# Mutating a minibinder against transcription factor E

The starting design was a 94-residue minibinder that rested two helices and their connecting loop against its target, the HTH TFE/IIEalpha-type domain of transcription factor E from Cenarchaeum symbiosum. All structures and binding outcomes here are computational predictions, and none has been measured.

Target sequence: YEDPFIRIAVMIGGDEYLKVARSLLKAEDATDEEIASSTGLRINMVRKVLYDLFGKSLISGVRVKDERKGWFVYRWRSRREEVE

Starting design: SKKIKKKIKKTSKEISNLLEELEKKVVRDLGDPGDDVENMMIDANDLSDEALLMMYEDLEDMADAVIKKYPDYKDILKKIKKKAKKVRKLIKQQ

In silico complex, binder last:
């Protein structure tokens, strides 16, 4: 894995982290729902991966109200300075 | 501290148990958990304090929305919300 962000994600949790990390890099920013759709992973798994990466300062997110669901979701993106 | 970390872990387990209880009741009554309850089914294991703060803030927000959609489950959803708020306060005390 040439991309440092991808390498770190794989080291943390393997295949599921790889899929989430690749999807996020391709999209540049994404919600958990968009990542779940692109990877085929269950939403709960995607969200746990994203919280874990966030807690490790590898991603950041902007909190946005989803009017349809009635709760806040995040637009996530990788943090370039944490992976150089 | 050690004492606060133990309380965080204990309360997180209580939340997990309440979420399992909620899911079982909804499946029994309605046949499946639906997207709303599935979104609330979280896993706190091996997450940092910062990740837990975010996750439990989101859980409180979801509980508020789900109470409006499923008022019959209000009591258990309020318990989940109250315990999630407690964990966030404990983390902030560290």
């Amino acid at each position: 894995y040439e991309d440092p962000f991808i390498r770190i994600a794989v080291m943390i949790g393997g295949d599921e982290y790889l899929k989430v990390a690749r999807s996020l890099l391709k999209a540049e920013d994404a919600t958990d729902e968009e990542i779940a759709s692109s990877t085929g992973l269950r939403i709960n798994m995607v969200r746990k991966v994203l919280y874990d990466l966030f807690g490790k300062s590898l991603i950041s997110g902007v909190r946005v109200k989803d009017e349809r669901k009635g709760w806040f979701v995040y637009r996530w993106r990788s943090r370039r300075e944490e992976v150089e | 501290s050690k004492k606060i970390k133990k309380k965080i872990k204990k309360t997180s387990k209580e939340i997990s148990n309440l979420l399992e209880e909620l899911e079982k009741k909804v499946v029994r009554d309605l046949g499946d958990p639906g997207d709303d309850v599935e979104n609330m089914m979280i896993d706190a294991n091996d997450l940092s304090d910062e990740a837990l703060l975010m996750m439990y803030e989101d859980l409180e927000d979801m509980a508020d929305a789900v109470i409006k959609k499923y008022p019959d489950y209000k009591d258990i959803l309020k318990k989940i919300k109250k315990k999630a708020k407690k964990v966030r306060k404990l983390i902030k005390q560290q």

The binder's third helix lay across an aromatic patch, with its Met54 against the target's Tyr51, Phe54, Tyr74 and Trp76, and its Asp61, Met62 and Ala65 against the target's Trp71. On the second helix, Asn39 hydrogen-bonded to the target's Arg47, while Asp43 in the loop formed a salt bridge with the target's Lys48.

Each design was built on, and compared with, the best one so far, called the reference.

## Asp35Glu and Met54Leu

With Asp35Glu and Met54Leu, the binder's predicted affinity climbed. Leu54 touched the same target aromatics as methionine had, and its less flexible side chain may have been cheaper to hold in place. On the second helix, Asp35 had lacked a steady partner, whereas Glu35 came near the target's like-charged Glu33. Neither mutation could be credited alone, and both entered the reference.

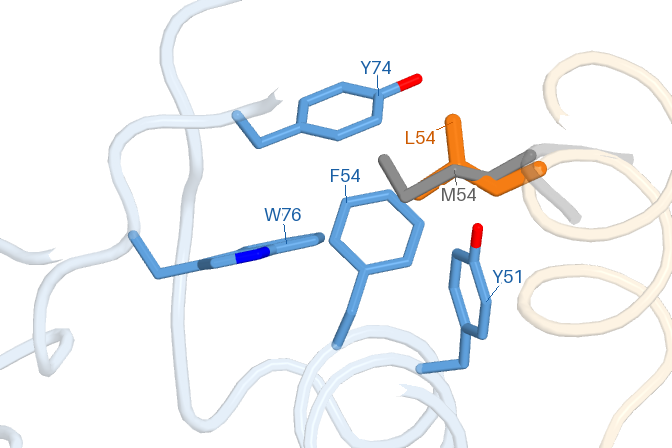
Met54Leu, with the old side chain in gray, the new one in orange, and the target's Tyr51, Phe54, Tyr74 and Trp76 in blue. In every panel, a dashed line is a polar contact in that particular model; the description keeps to bonds found in a majority of the models.

## Leu54Glu and Met62Gln

Versus the reference, the Leu54Glu and Met62Gln design was predicted to be a far weaker binder. Leu54 had sat in the aromatic patch and Met62 on the target's Trp71, but the new design could not be placed reliably. Polar replacements, especially a charged one, probably suited these hydrophobic surfaces poorly. Both were discarded.

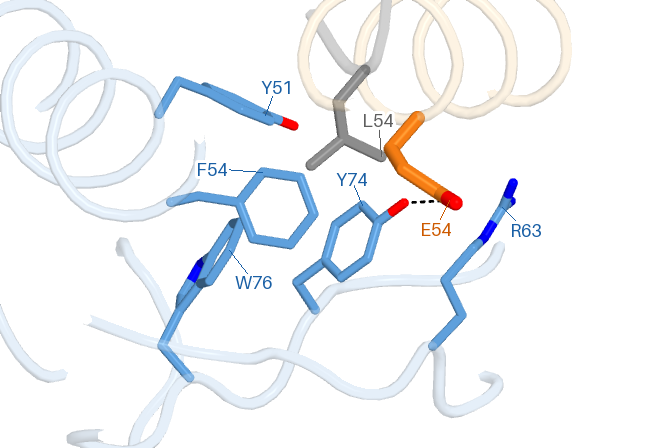
Leu54Glu beside the target's Tyr51, Phe54, Tyr74 and Trp76.

## Asn45Trp and Ala65Glu

The computed outcome for Asn45Trp and Ala65Glu was a large loss against the reference. In the loop, Trp45 kept the backbone hydrogen bond to the target's Lys48 and also leaned on that lysine, which lost its salt bridge to the binder's Asp43. Glu65 touched the target's Gly70, as alanine had, and brought a charge against Trp71 next door. Either change could have been costly, and neither was kept.

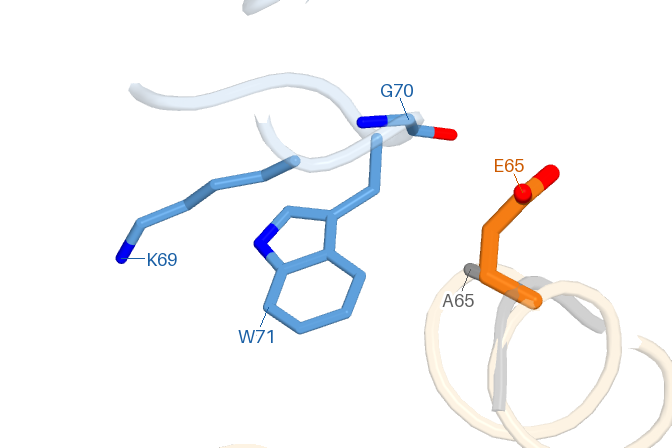
Ala65Glu near the target's Lys69, Gly70 and Trp71.

## Glu50Lys and Tyr70Leu

After Glu50Lys and Tyr70Leu, the binder was predicted to hold the target more tightly than the reference did. On the third helix, Glu50 had touched only the target's Phe54. Lys50 also reached the target's Gly55 and hydrogen-bonded to its Ser57, which may have outweighed the like charge of its nearby Arg79. The binder's loop position 70 had no lasting target contact before or after, though an indirect effect was possible. Both mutations were carried forward.

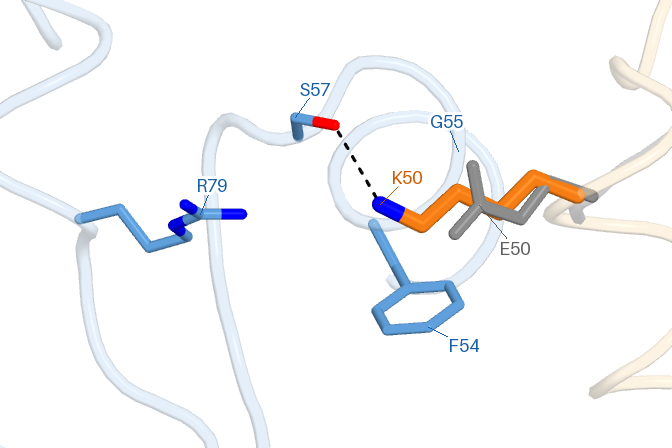
Glu50Lys with the target's Phe54, Gly55, Ser57 and Arg79.

## Glu35Asp and Asp61Glu

Where Glu35Asp and Asp61Glu were made, modelled affinity slipped. In the reference, Glu35 now had a salt bridge to the target's Arg68, which the shorter aspartate preserved. Glu61 gained a salt bridge to the target's Arg63 but gave up aspartate's contact with the target's Trp71 and its hydrogen bond to the Phe72 backbone. That may have been a poor trade in this design, and the reference stood.

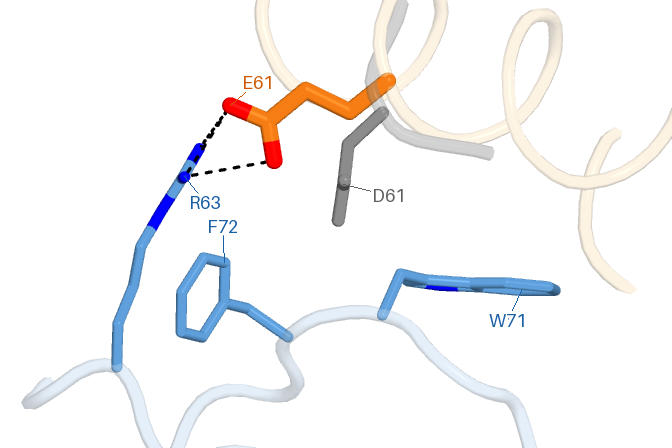
Asp61Glu among the target's Arg63, Trp71 and Phe72.

## Glu35Trp and Ala51Ser

Compared with the reference, the Glu35Trp and Ala51Ser design was expected to bind more weakly. Trp35 lay against the target's Glu33 and Lys69, without the salt bridge to Arg68. On the third helix, Ser51 kept alanine's contact with the target's Tyr51 and added hydrogen bonds to the target backbone at Tyr51 and Gly55. Elsewhere, the binder's Asn39 lost a hydrogen bond to the target's Arg47. The new contacts apparently did not repay the losses, and both mutations were dropped.

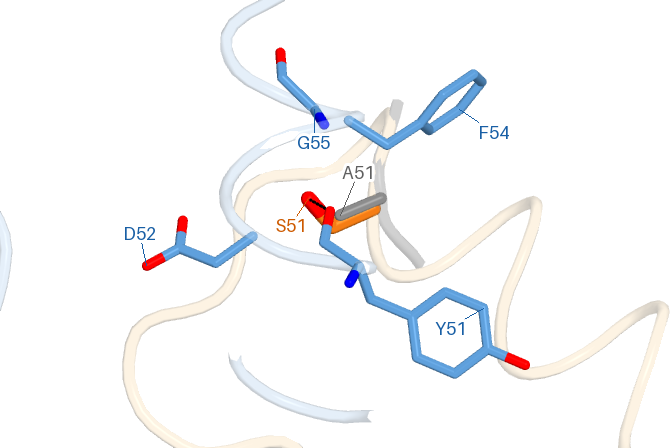
Ala51Ser beside the target's Tyr51, Asp52, Phe54 and Gly55.

## Lys50Met and Asp61Tyr

For Lys50Met and Asp61Tyr, the predicted result was a loss relative to the reference. Met50 retained only the contact with the target's Gly55. Tyr61 rested on the target's Trp71 and Phe72 but lacked aspartate's bond to the Phe72 backbone. Both positions thus gave up hydrogen bonding, which packing alone perhaps could not replace. The reference was unchanged.

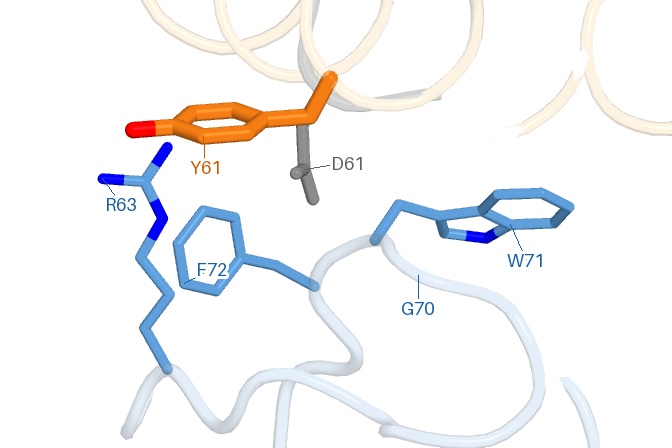
Asp61Tyr with the target's Arg63, Gly70, Trp71 and Phe72.

## Lys50Glu and Leu54Met

After Lys50Glu and Leu54Met, both returns to starting residues, the modelled binder held on more loosely than the reference. Glu50 kept the target's Phe54 but lost its Gly55 and Ser57. Met54 reached the target's Trp76, which leucine no longer touched in the reference, so touching more of the patch did not guarantee a better design. Lysine and leucine stayed.

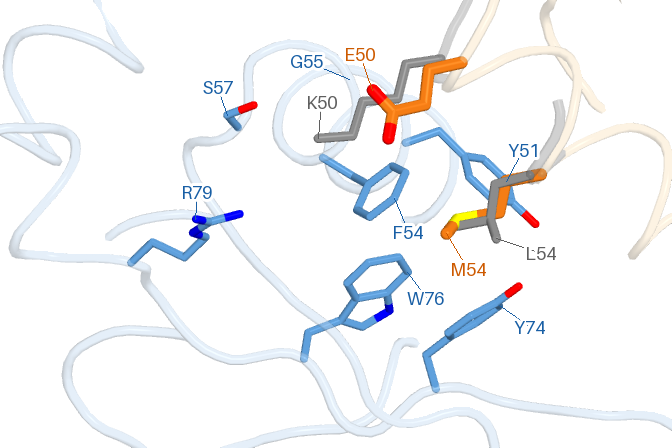
Leu54Met and Lys50Glu facing the target's Tyr51, Phe54, Ser57, Tyr74 and Trp76.

## Asp43Gln and Lys50Tyr

With Asp43Gln and Lys50Tyr, predicted affinity fell sharply. No dependable bound arrangement emerged, leaving only the old contacts to reason from. Neutral glutamine could not reproduce Asp43's salt bridge to the target's Lys48, and a rigid tyrosine may have fitted badly where lysine had reached the target's Ser57. Neither mutation was retained.

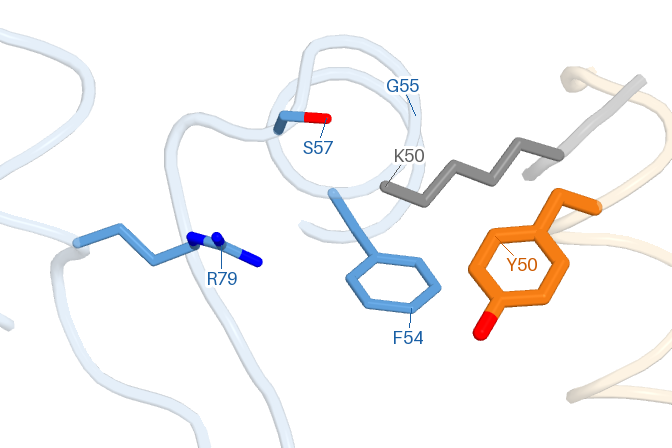
Lys50Tyr near the target's Phe54, Gly55, Ser57 and Arg79.

## Lys50Glu and Met62Lys

Against the reference, the Lys50Glu and Met62Lys design was computed to be the weaker binder. Glu50 touched the target's Phe54 and Gly55 but again lacked the bond to Ser57. Lys62 lay on the target's Trp71, as methionine had, while placing a positive charge near the target's Arg47. Repulsion there may have compounded the missing bond, and the pair was set aside.

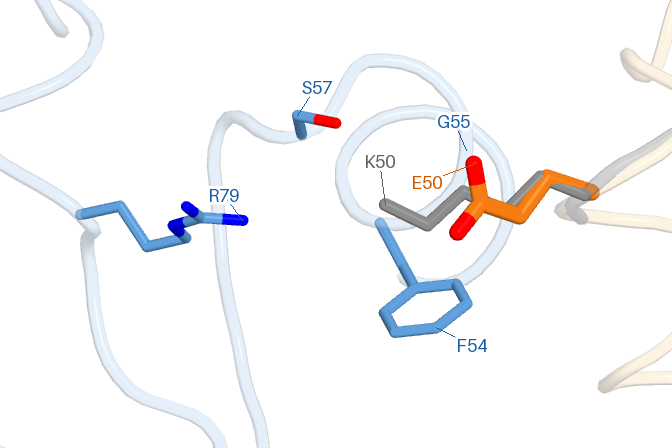
Lys50Glu alongside the target's Phe54, Gly55, Ser57 and Arg79.

## Glu35Asp and Lys50Gly

The predicted outcome for Glu35Asp and Lys50Gly, judged against the reference, was a loss. This time Asp35 had no steady partner, forfeiting the salt bridge to the target's Arg68. Gly50, with no side chain to reach the target's Ser57, only grazed its Phe54. Shorter reach at either position could explain the result, and both longer residues remained.

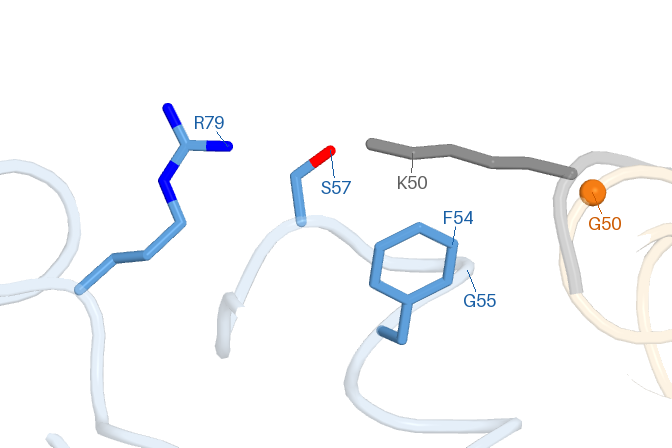
Lys50Gly opposite the target's Phe54, Gly55, Ser57 and Arg79.

## Asn39Tyr and Asp61Glu

After Asn39Tyr and Asp61Glu, the binder was expected to grip slightly more tightly than the reference. Tyr39 lost asparagine's side-chain hydrogen bond to the target's Arg47 but kept the backbone one. Its ring settled among the target's Asp32, Ile43, Arg47 and Trp71, and it hydrogen-bonded to Asp32.

Glu61 again formed a salt bridge with the target's Arg63, this time keeping the Trp71 contact and the Phe72 backbone bond while also resting on Phe72. Since Asp61Glu had earlier appeared in a losing design, its value may depend on the accompanying mutation. Both changes joined the reference.

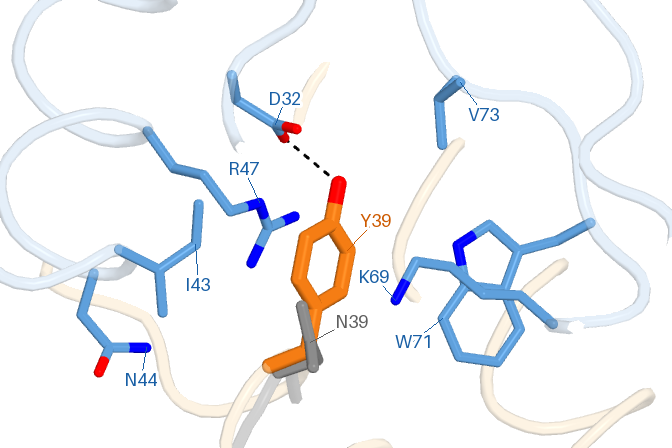
Asn39Tyr among the target's Asp32, Ile43, Arg47 and Trp71.

## Tyr39Arg and Leu54Val

Where Tyr39Arg and Leu54Val were introduced, computed affinity dropped steeply. Arg39 formed salt bridges with the target's Asp32 and Glu33, but lost tyrosine's contact with its Ile43 and sat near its positive Arg47. The binder's Glu35 also lost its salt bridge to the target's Arg68. Val54 touched the same aromatics as leucine, so the contacts did not reveal any cost of its smaller size. Neither mutation was adopted.

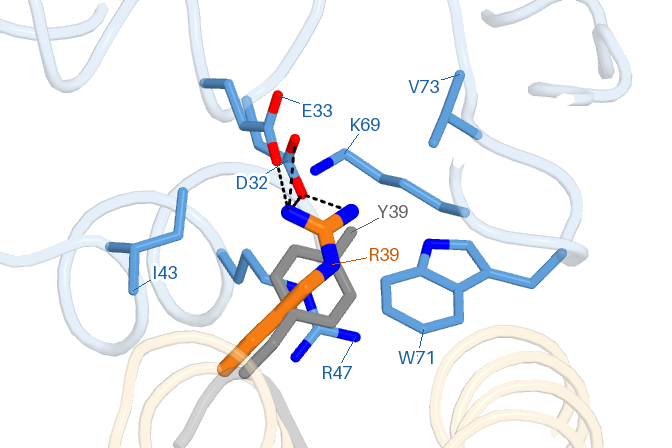
Tyr39Arg with the target's Asp32, Glu33, Ile43, Arg47 and Trp71.

## Tyr39Glu and Asp43Trp

Versus the reference, the Tyr39Glu and Asp43Trp design was a much weaker predicted binder. Glu39 paired with the target's Arg47 and Lys69, but lost its Asp32 and Ile43 and approached its negative Glu33. Trp43 spread over the target's Arg42, Asn44, Met45 and Lys48 without aspartate's salt bridge. The binder's Asn45 and Asp58 also lost their bonds to the target's Lys48 and Arg63, respectively. These losses plausibly outweighed the additions, and the reference stood.

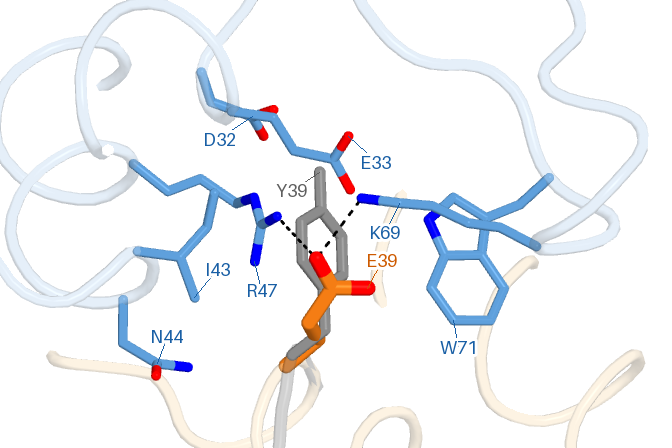
Tyr39Glu beside the target's Asp32, Glu33, Arg47, Lys69 and Trp71.

## The final design

The best design carried Asp35Glu, Asn39Tyr, Glu50Lys, Met54Leu, Asp61Glu and Tyr70Leu. It had a confidently modelled interface and was predicted to bind far better than the starting design.

Final sequence: SKKIKKKIKKTSKEISNLLEELEKKVVRDLGDPGEDVEYMMIDANDLSDKALLLMYEDLEEMADAVIKKLPDYKDILKKIKKKAKKVRKLIKQQ

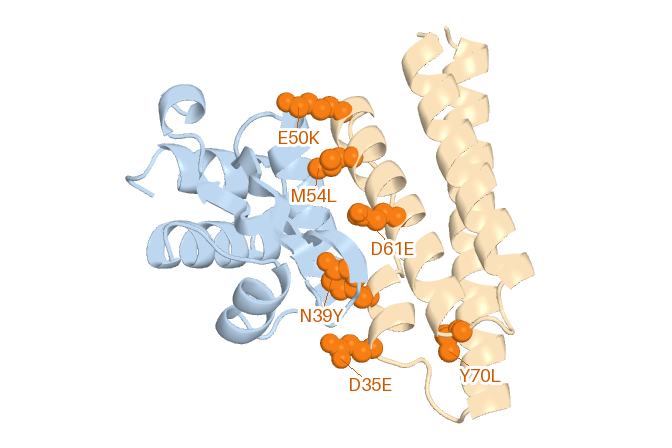
The final complex, with the target in pale blue, the binder in pale orange and the mutated side chains as orange spheres.

## What this target wants

Because mutations came in pairs, preferences at single positions are inferences. Along the binder's third helix, the predictions favored hydrophobic cover for the target's aromatics: leucine at 54 against Tyr51, Phe54 and Tyr74, and methionine at 62 and alanine at 65 against Trp71. Around these, they favored lysine at 50 to reach the target's Ser57, and an acid at 61 bonded to the target's Phe72 backbone. The binder's Asp58, never varied, bonded to the target's Tyr51, Tyr74 and Arg63.

In the second helix and loop, the predictions favored glutamate at 35 and aspartate at 43, facing the target's Arg68 and Lys48, and mildly favored tyrosine at 39, which could both pack and hydrogen-bond. The changes to avoid were those in the designs with the largest predicted losses, notably a charge at 39, glutamate or valine at 54, tryptophan in the loop, and removal of the acid at 43.